Biochemist: The target is a 4-hydroxybenzoyl-CoA thioesterase family active site protein from Devosiaceae.

Its sequence is: MTVFGGEFGSDGVYRFPVRVYFEDTDFSTNVYHAAYLKFFERARTEFLRALGIHHFELIAGGQAFAIREMTISYDSPAHIDDLLEIATEMTEVGRARMVLRQTLVRDGEIICRAGVVAVLLNEKGRPVRLPARLRGLLDRD

The starting nanobody, numbered sequentially along its chain, is: QLQLVESGGGLVQAGGSMRLSCAASRNVLLYWTGWHRQAPGKQRELVAKIMIGNIEYADSVKGRFTISRDNTKNTVYLQMNSLKVEDTAVYYCAAYYVRSNREYWGQGTQVTVSS

The predicted pose of the binder on its target:
């Protein structure tokens, strides 16, 4: 199977590779802190796609995810040409919201960590029920 | 509260084929879901298991058995070809959640391969 970028491991964690490009860096010669948010977003998008959930299809049905809350810790710098990997794992799921843990790693070294709370909203900004695939993803009991 | 219901077992001649089905009560994308078998007097052994993006087979069945999934029906299938008398066993559907190693088992279905 040809898969763009990422795949689920045997531990159920989705892993997505990211190459640091020149555009991701700033004057400090490190990856600019805001660029990590974009890396994490790409990984979340591909996580959803691997589960059969596509942003365009949600939007066509009048729905879209919004980030309600994000925490981020910058543990080590990353530099141009680094090959990084983002591990994405859903840790909580509710009717309309999900919580994701994301960890950016270079060769086993943690570079950046994020906690993300996402909510599925309709066009009026009201929470709506997550697709069944997400709501049933985590084991209960 | 994941429930698993097996179907498709029965009697088949050596060299024949049979397809087992395991219907899950909800999606099993992050569950290792598959089949174990137990012949009389022997320990239960893994046959095949599947999780999103991942498949494993026991060496004794590689090339003869194929595990697959239909996510729209929450059903896992085991296609068994080139059956041997040694494949005679009760086949159990099982699911293991990746984050907690929580286990769920079906009731089992008998597969009997006659010579």
């Amino acid at each position: 199977m040809t898969v763009f970028g990422g795949e689920f491991g045997s531990d159920g964690v989705y892993r997505f590779p990211v190459r640091v490009y020149f555009e991701d860096t700033d004057f400090s010669t490190n990856v600019y802190h805001a660029a990590y948010l974009k890396f994490f977003e790409r990984a979340r998008t591909e996580f959803l796609r691997a589960l059969g959930i596509h942003h365009f299809e949600l939007i066509a049905g009048g729905q879209a995810f919004a980030i309600r809350e994000m925490t981020i810790s910058y543990d080590s710098p990353a530099h141009i040409d680094d090959l990084l990997e983002i591990a994405t794992e859903m840790t909580e799921v509710g009717r309309a919201r999900m919580v994701l843990r994301q960890t950016l790693v270079r060769d086993g070294e943690i570079i950046c960590r994020a906690g993300v709370v996402a909510v599925l909203l309709n066009e009026k900004g009201r929470p709506v029920r997550l697709p069944a695939r997400l709501r049933g993803l985590l084991d209960r009991d | 509260q994941l429930q698993l219901v097996e179907s498709g077992g029965g009697l088949v001649q050596a060299g024949g084929s049979m397809r087992l089905s395991c219907a899950a009560s909800r999606n099993v994308l992050l569950y290792w879901t598959g089949w174990h078998r137990q012949a009389p007097g022997k320990q239960r052994e893994l046959v095949a298991k599947i999780m999103i993006g991942n498949i494993e087979y026991a060496d004794s069945v590689k090339g003869r058995f194929t595990i697959s999934r239909d996510n729209t029906k929450n059903t896992v299938y085991l296609q068994m070809n080139s059956l041997k008398v040694e494949d005679t066993a009760v086949y159990y559907c099982a699911a293991y959640y990746v984050r907690s190693n929580r286990e769920y088992w079906g009731q089992g279905t008998q597969v009997t391969v006659s010579s």

Where is the site?

Structural biologist: It spans the target's strands and loop from Phe8 to Val13, strand residue Glu89, helical Ala50 and Leu51, and the helix and tail from Arg133 to Asp141. All structures and outcomes here are computed predictions, untested by experiment.

Biochemist: What does N54Y do in the binder's CDR2?

Structural biologist: It is predicted to impair binding. Tyrosine keeps asparagine's hydrogen bond to the backbone of target Phe8 and adds packing against Phe8, Gly9 and Ser10, so the contacts don't explain the loss.

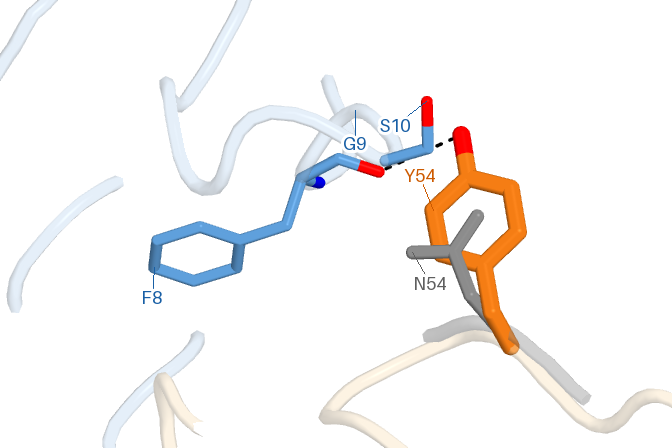
N54Y is shown with the old side chain gray, the new one orange, and target Phe8, Gly9 and Ser10 blue. Here and below, any dashes link polar atoms that lie close in one sampled model; a bond that most other predictions lack is treated as absent in the text.

Biochemist: And N27D+L29Y+S100F, across CDR1 and CDR3?

Structural biologist: That variant greatly underperforms in silico. In the parent, Asn27 hydrogen-bonds to the target backbone at Arg133 and Gly136, Leu29 rests against target Arg133 and Leu137, and Ser100 grazes target Asp139. The variant cannot be placed reliably, and no single edit can be blamed.

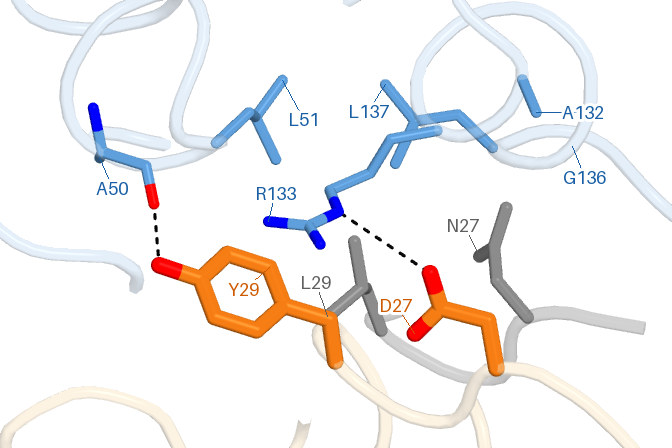
L29Y and N27D appear with target Arg133, Gly136 and Leu137.

Biochemist: What about R26E+N27D+Y104D, in the same loops?

Structural biologist: It is predicted to destabilize the complex severely, leaving its arrangement uncertain. The parent's Arg26 forms a salt bridge with target Asp139, and its Tyr104 hydrogen-bonds to that aspartate. Acidic replacements plausibly repel it.

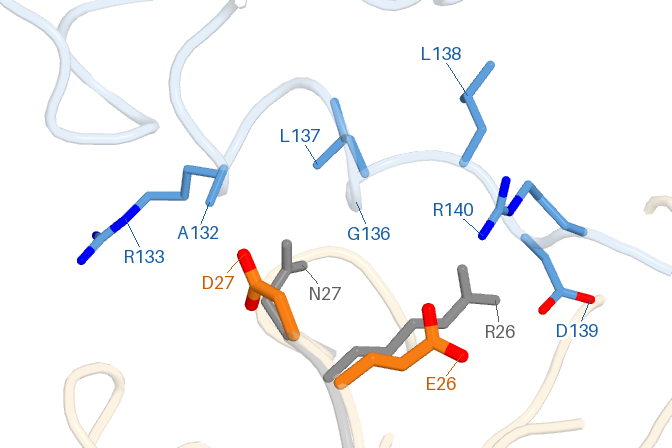
N27D and R26E are overlaid on the parent's pose near target Arg133, Asp139 and Arg140.

Biochemist: How does I52P fare in CDR2?

Structural biologist: It underperforms in silico. Ile52 touches target Phe8 and Leu51, whereas proline reaches only Phe8. Binder Leu29 shifts from target Arg133 onto that pair, and binder Asn54 loses its hydrogen bond, perhaps because proline reshapes the loop.

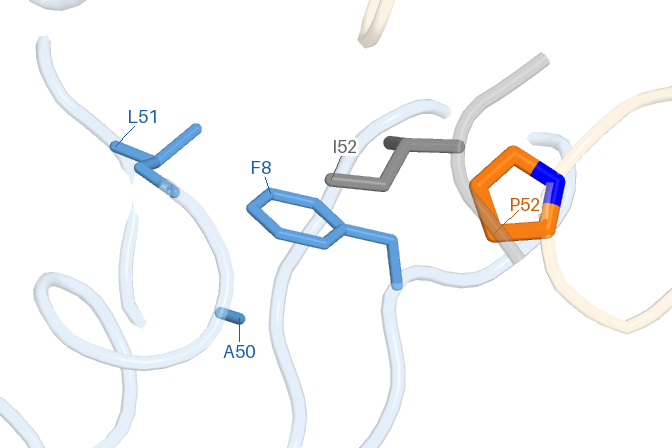
I52P appears with target Phe8, Ala50 and Leu51.

Biochemist: And next door, M51N?

Structural biologist: Predicted binding is sharply impaired, with no dependable placement. Binder Met51 lies against target Ser10 and Gly12, a surface that shorter, polar asparagine may cover poorly.

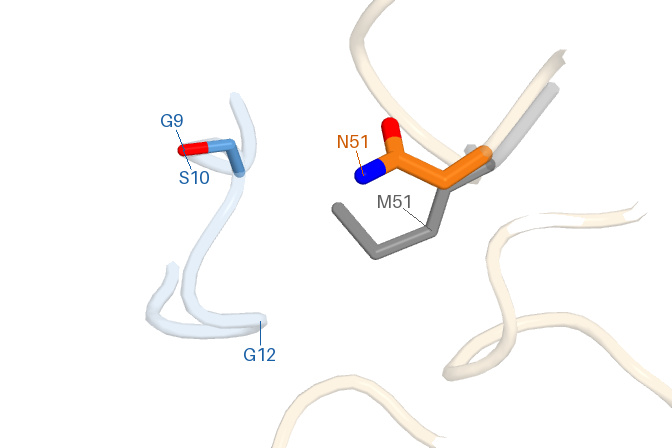
M51N is shown beside target Gly9, Ser10 and Gly12.

Biochemist: What of L30F+S100H+Y104T?

Structural biologist: It underperforms badly in silico, and its geometry is unresolved. The edits alter Leu30, which nestles against target Phe8 and Leu137, and two neighbors of target Asp139. Crowding or a lost hydrogen bond could contribute.

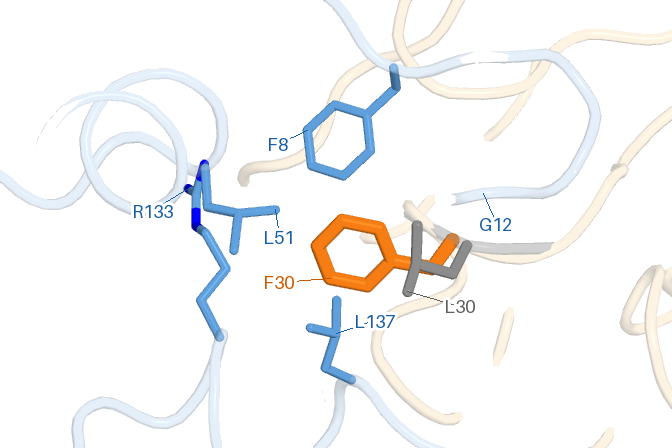
L30F is overlaid on the parent's pose near target Phe8, Gly12 and Leu137.

Biochemist: What happens with R102I in CDR3?

Structural biologist: It is predicted to destabilize the complex greatly, and no clear pose emerges. Binder Arg102 pairs with target Asp139 and hydrogen-bonds to the backbone of target Asp141. Isoleucine can do neither, suggesting that this acidic tail favors a positive partner.

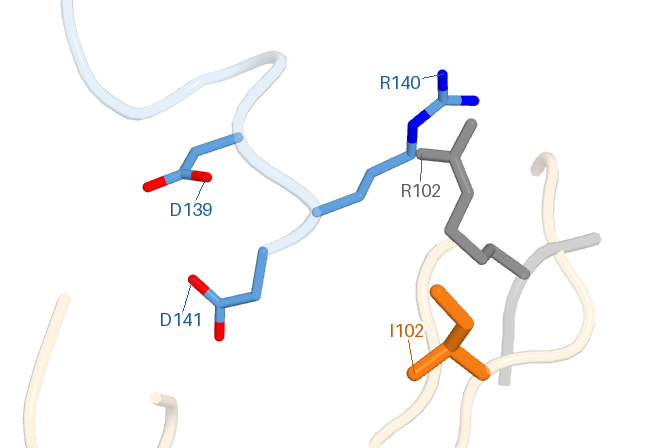
R102I appears with target Asp139, Arg140 and Asp141.

Biochemist: And M51L+N54T+Y97F?

Structural biologist: This variant falls far below the parent in silico and has no trustworthy pose. It changes two CDR2 contacts with the target's Phe8 to Gly12 stretch, plus CDR3's Tyr97, which leans on target Leu138 and Asp139. Their effects can't be separated here.

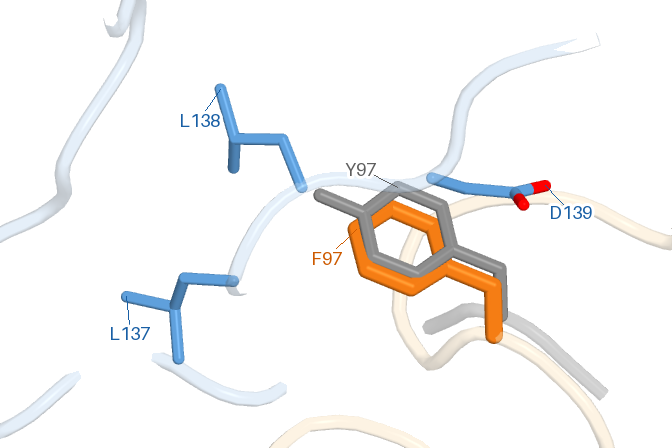
Y97F is shown beside target Leu137, Leu138 and Asp139.

Biochemist: How about M51T?

Structural biologist: It is predicted to impair binding severely, again without a settled pose. Like asparagine, threonine may lack methionine's flexible reach toward target Ser10 and Gly12.

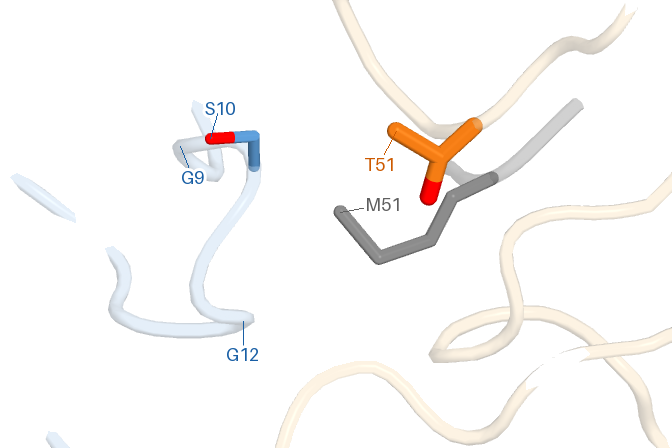
M51T appears with target Gly9, Ser10 and Gly12.

Biochemist: What does Y97F do alone?

Structural biologist: It is predicted to stabilize the complex, and this variant becomes the parent. The ring still meets target Leu138 and Asp139, so the hydroxyl seems dispensable. Binder Arg99 gains packing against target Glu89 while binder Arg102 loses packing against target Asp141, a trade that doesn't clearly explain the gain.

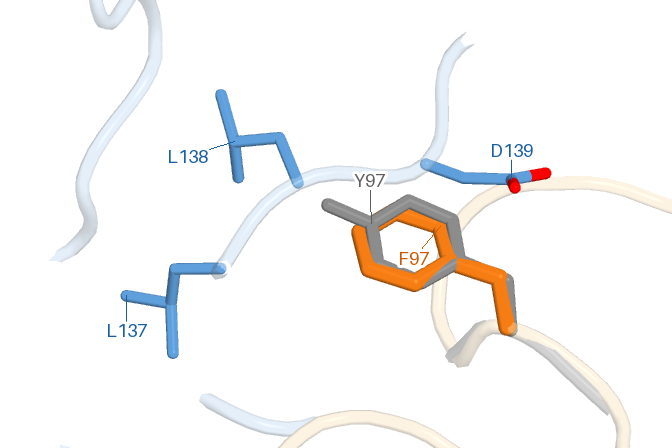
Y97F is drawn with target Leu137, Leu138 and Asp139.

Biochemist: And N27D+Y31F+N54L on that parent?

Structural biologist: It underperforms heavily in silico. Asp27 trades backbone hydrogen bonds for a salt bridge with target Arg133. Phe31 loses tyrosine's hydrogen bond to target Asp139, and Leu54 loses those to target Phe8 and Gly9. Binder Arg26 also gives up its salt bridge.

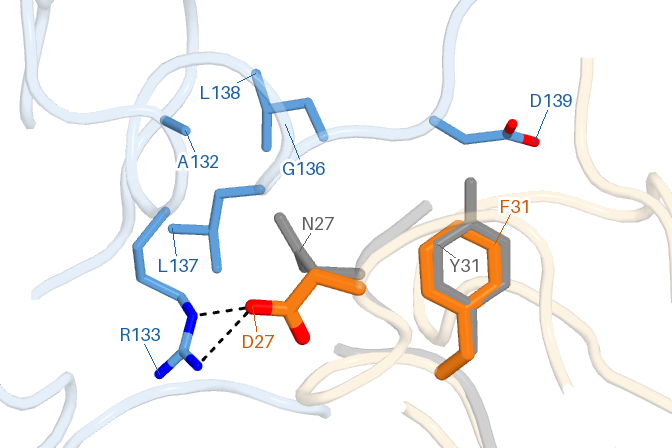
N27D and Y31F appear with target Arg133, Gly136 and Asp139.

Biochemist: What about L30S+I52W+G53M?

Structural biologist: The complex is predicted to be strongly destabilized, with no reliable arrangement. The parent's Leu30 and Ile52 both touch target Phe8, while its Gly53 makes no lasting contact. Shrinking one side chain and enlarging two may spoil that hydrophobic fit.

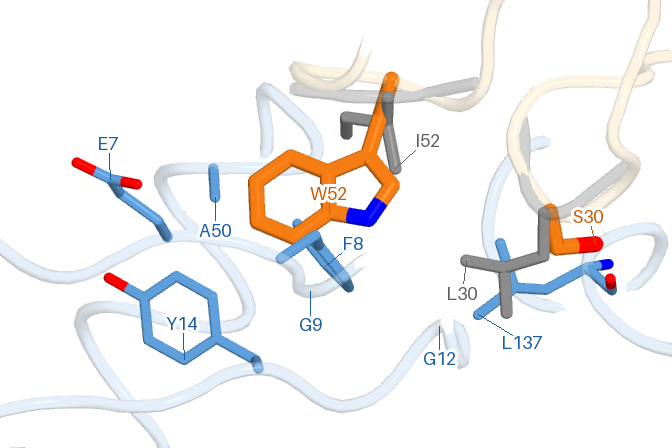
L30S and I52W are overlaid on the parent's pose near target Phe8 and Leu137.

Biochemist: And N27D by itself?

Structural biologist: Predicted binding is essentially unchanged, so the parent stays. The salt bridge to target Arg133 may just offset losing the backbone hydrogen bonds and binder Leu29's contact with target Leu137.

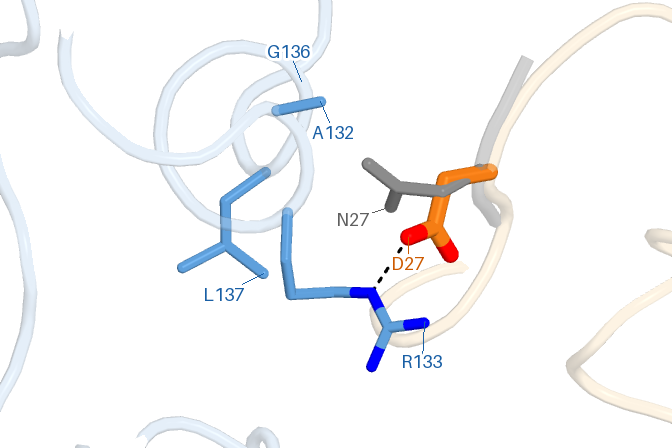
N27D is shown beside target Arg133, Gly136 and Leu137.

Biochemist: How does N54L do alone?

Structural biologist: It is predicted to impair binding greatly. Leucine lies against target Gly9 and Ser10 but forfeits the backbone hydrogen bonds to Phe8 and Gly9. Tyrosine keeps a bond yet also underperforms, so both small size and polarity probably matter.

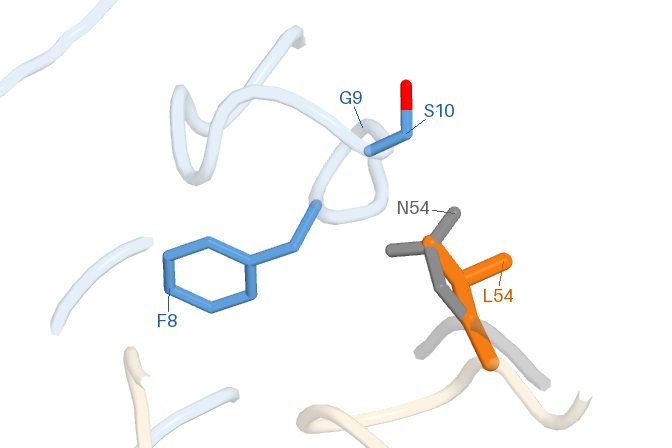
N54L appears with target Phe8, Gly9 and Ser10.

Biochemist: What comes of Y31F+V98P+E103Q?

Structural biologist: It outperforms in silico, and all three edits carry forward. Phe31 still touches target Asp139 without the hydrogen bond, Pro98 takes valine's place against target Asp11 and Gly12, and binder position 103 has no steady contact either way. Binder Arg99 moves its backbone hydrogen bond from target Met90 to Asp11, while binder Arg26 loses its salt bridge. Proline may stiffen CDR3 helpfully, but no edit is isolated.

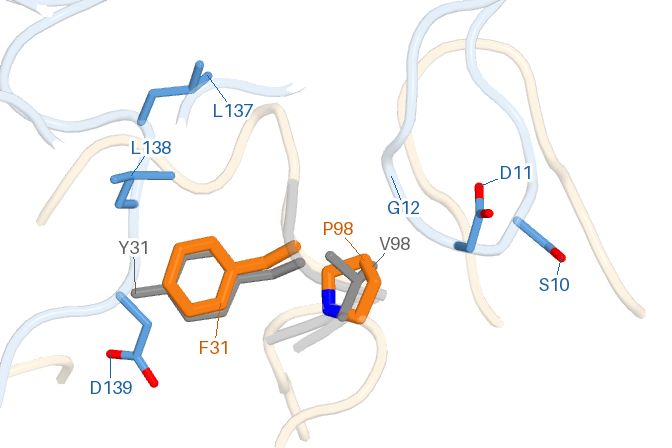
V98P and Y31F appear with target Asp11, Gly12 and Asp139.

Biochemist: And N54Y+F97Y+R99E?

Structural biologist: It is predicted to destabilize the complex severely and cannot be positioned with confidence. Binder Arg99 forms a salt bridge with target Glu89 and bonds to target Asp11's backbone, so glutamate would face two acids. However, the variant also repeats one unfavorable edit and reverses a favorable one.

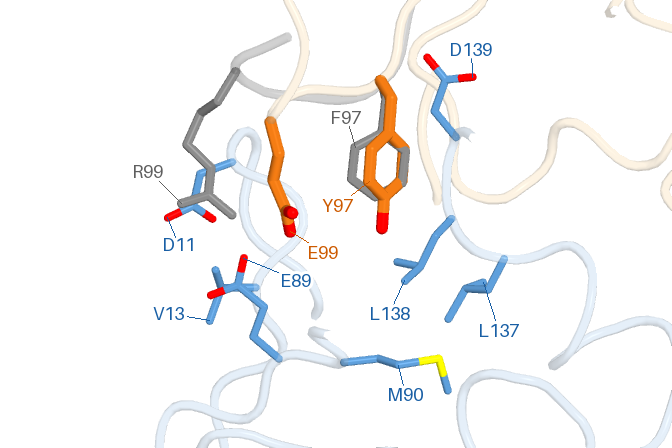
F97Y and R99E are overlaid on the parent's pose near target Asp11, Glu89, Leu138 and Asp139.

Biochemist: What does N27D do on the current parent?

Structural biologist: Here it is predicted to improve binding, and it is kept. Asp27 gains packing and a salt bridge with target Arg133. This parent's Asn27 bonds to the target backbone only at Arg133, no longer Gly136, so the exchange may cost less than before.

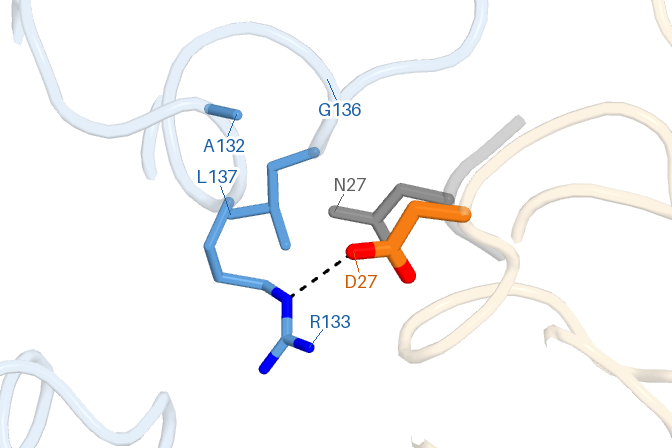
N27D is drawn with target Arg133, Gly136 and Leu137.

Biochemist: Which design is best overall?

Structural biologist: The one carrying N27D+Y31F+Y97F+V98P+E103Q, which far outperforms the start in silico and has a confidently predicted interface.

Its sequence is: QLQLVESGGGLVQAGGSMRLSCAASRDVLLFWTGWHRQAPGKQRELVAKIMIGNIEYADSVKGRFTISRDNTKNTVYLQMNSLKVEDTAVYYCAAYFPRSNRQYWGQGTQVTVSS

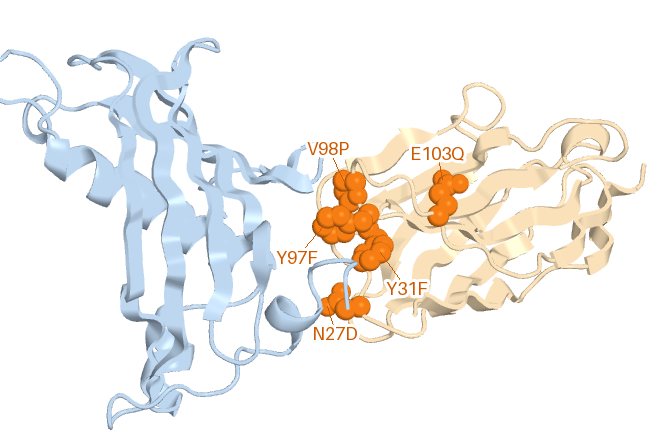
The whole complex shows the target pale blue, the binder pale orange, and side chains differing from the start as orange spheres.

Biochemist: So what does this target want from a binder?

Structural biologist: The predictions favor a hydrophobic patch supported by complementary charges. Binder Leu30 and Ile52 supply aliphatic packing against target Phe8, and small, polar Asn54 bonds to its backbone. The binder's Trp32, long Met51 and compact Pro98 cover the target's Ser10 to Gly12 turn.

Around target Asp139, they favor the binder's aromatic Phe31, Phe97 and Tyr104, with positive Arg102. Binder Arg99 complements target Glu89, and an aspartate at binder position 27 complements target Arg133, though its benefit depends on the surrounding sequence.

They disfavor short polar residues at binder position 51, proline at 52, leucine or tyrosine at 54, and a hydrophobic replacement at 102. Acids at 26, 99 or 104 and size changes at 30 also look risky, although that evidence comes only from combined edits.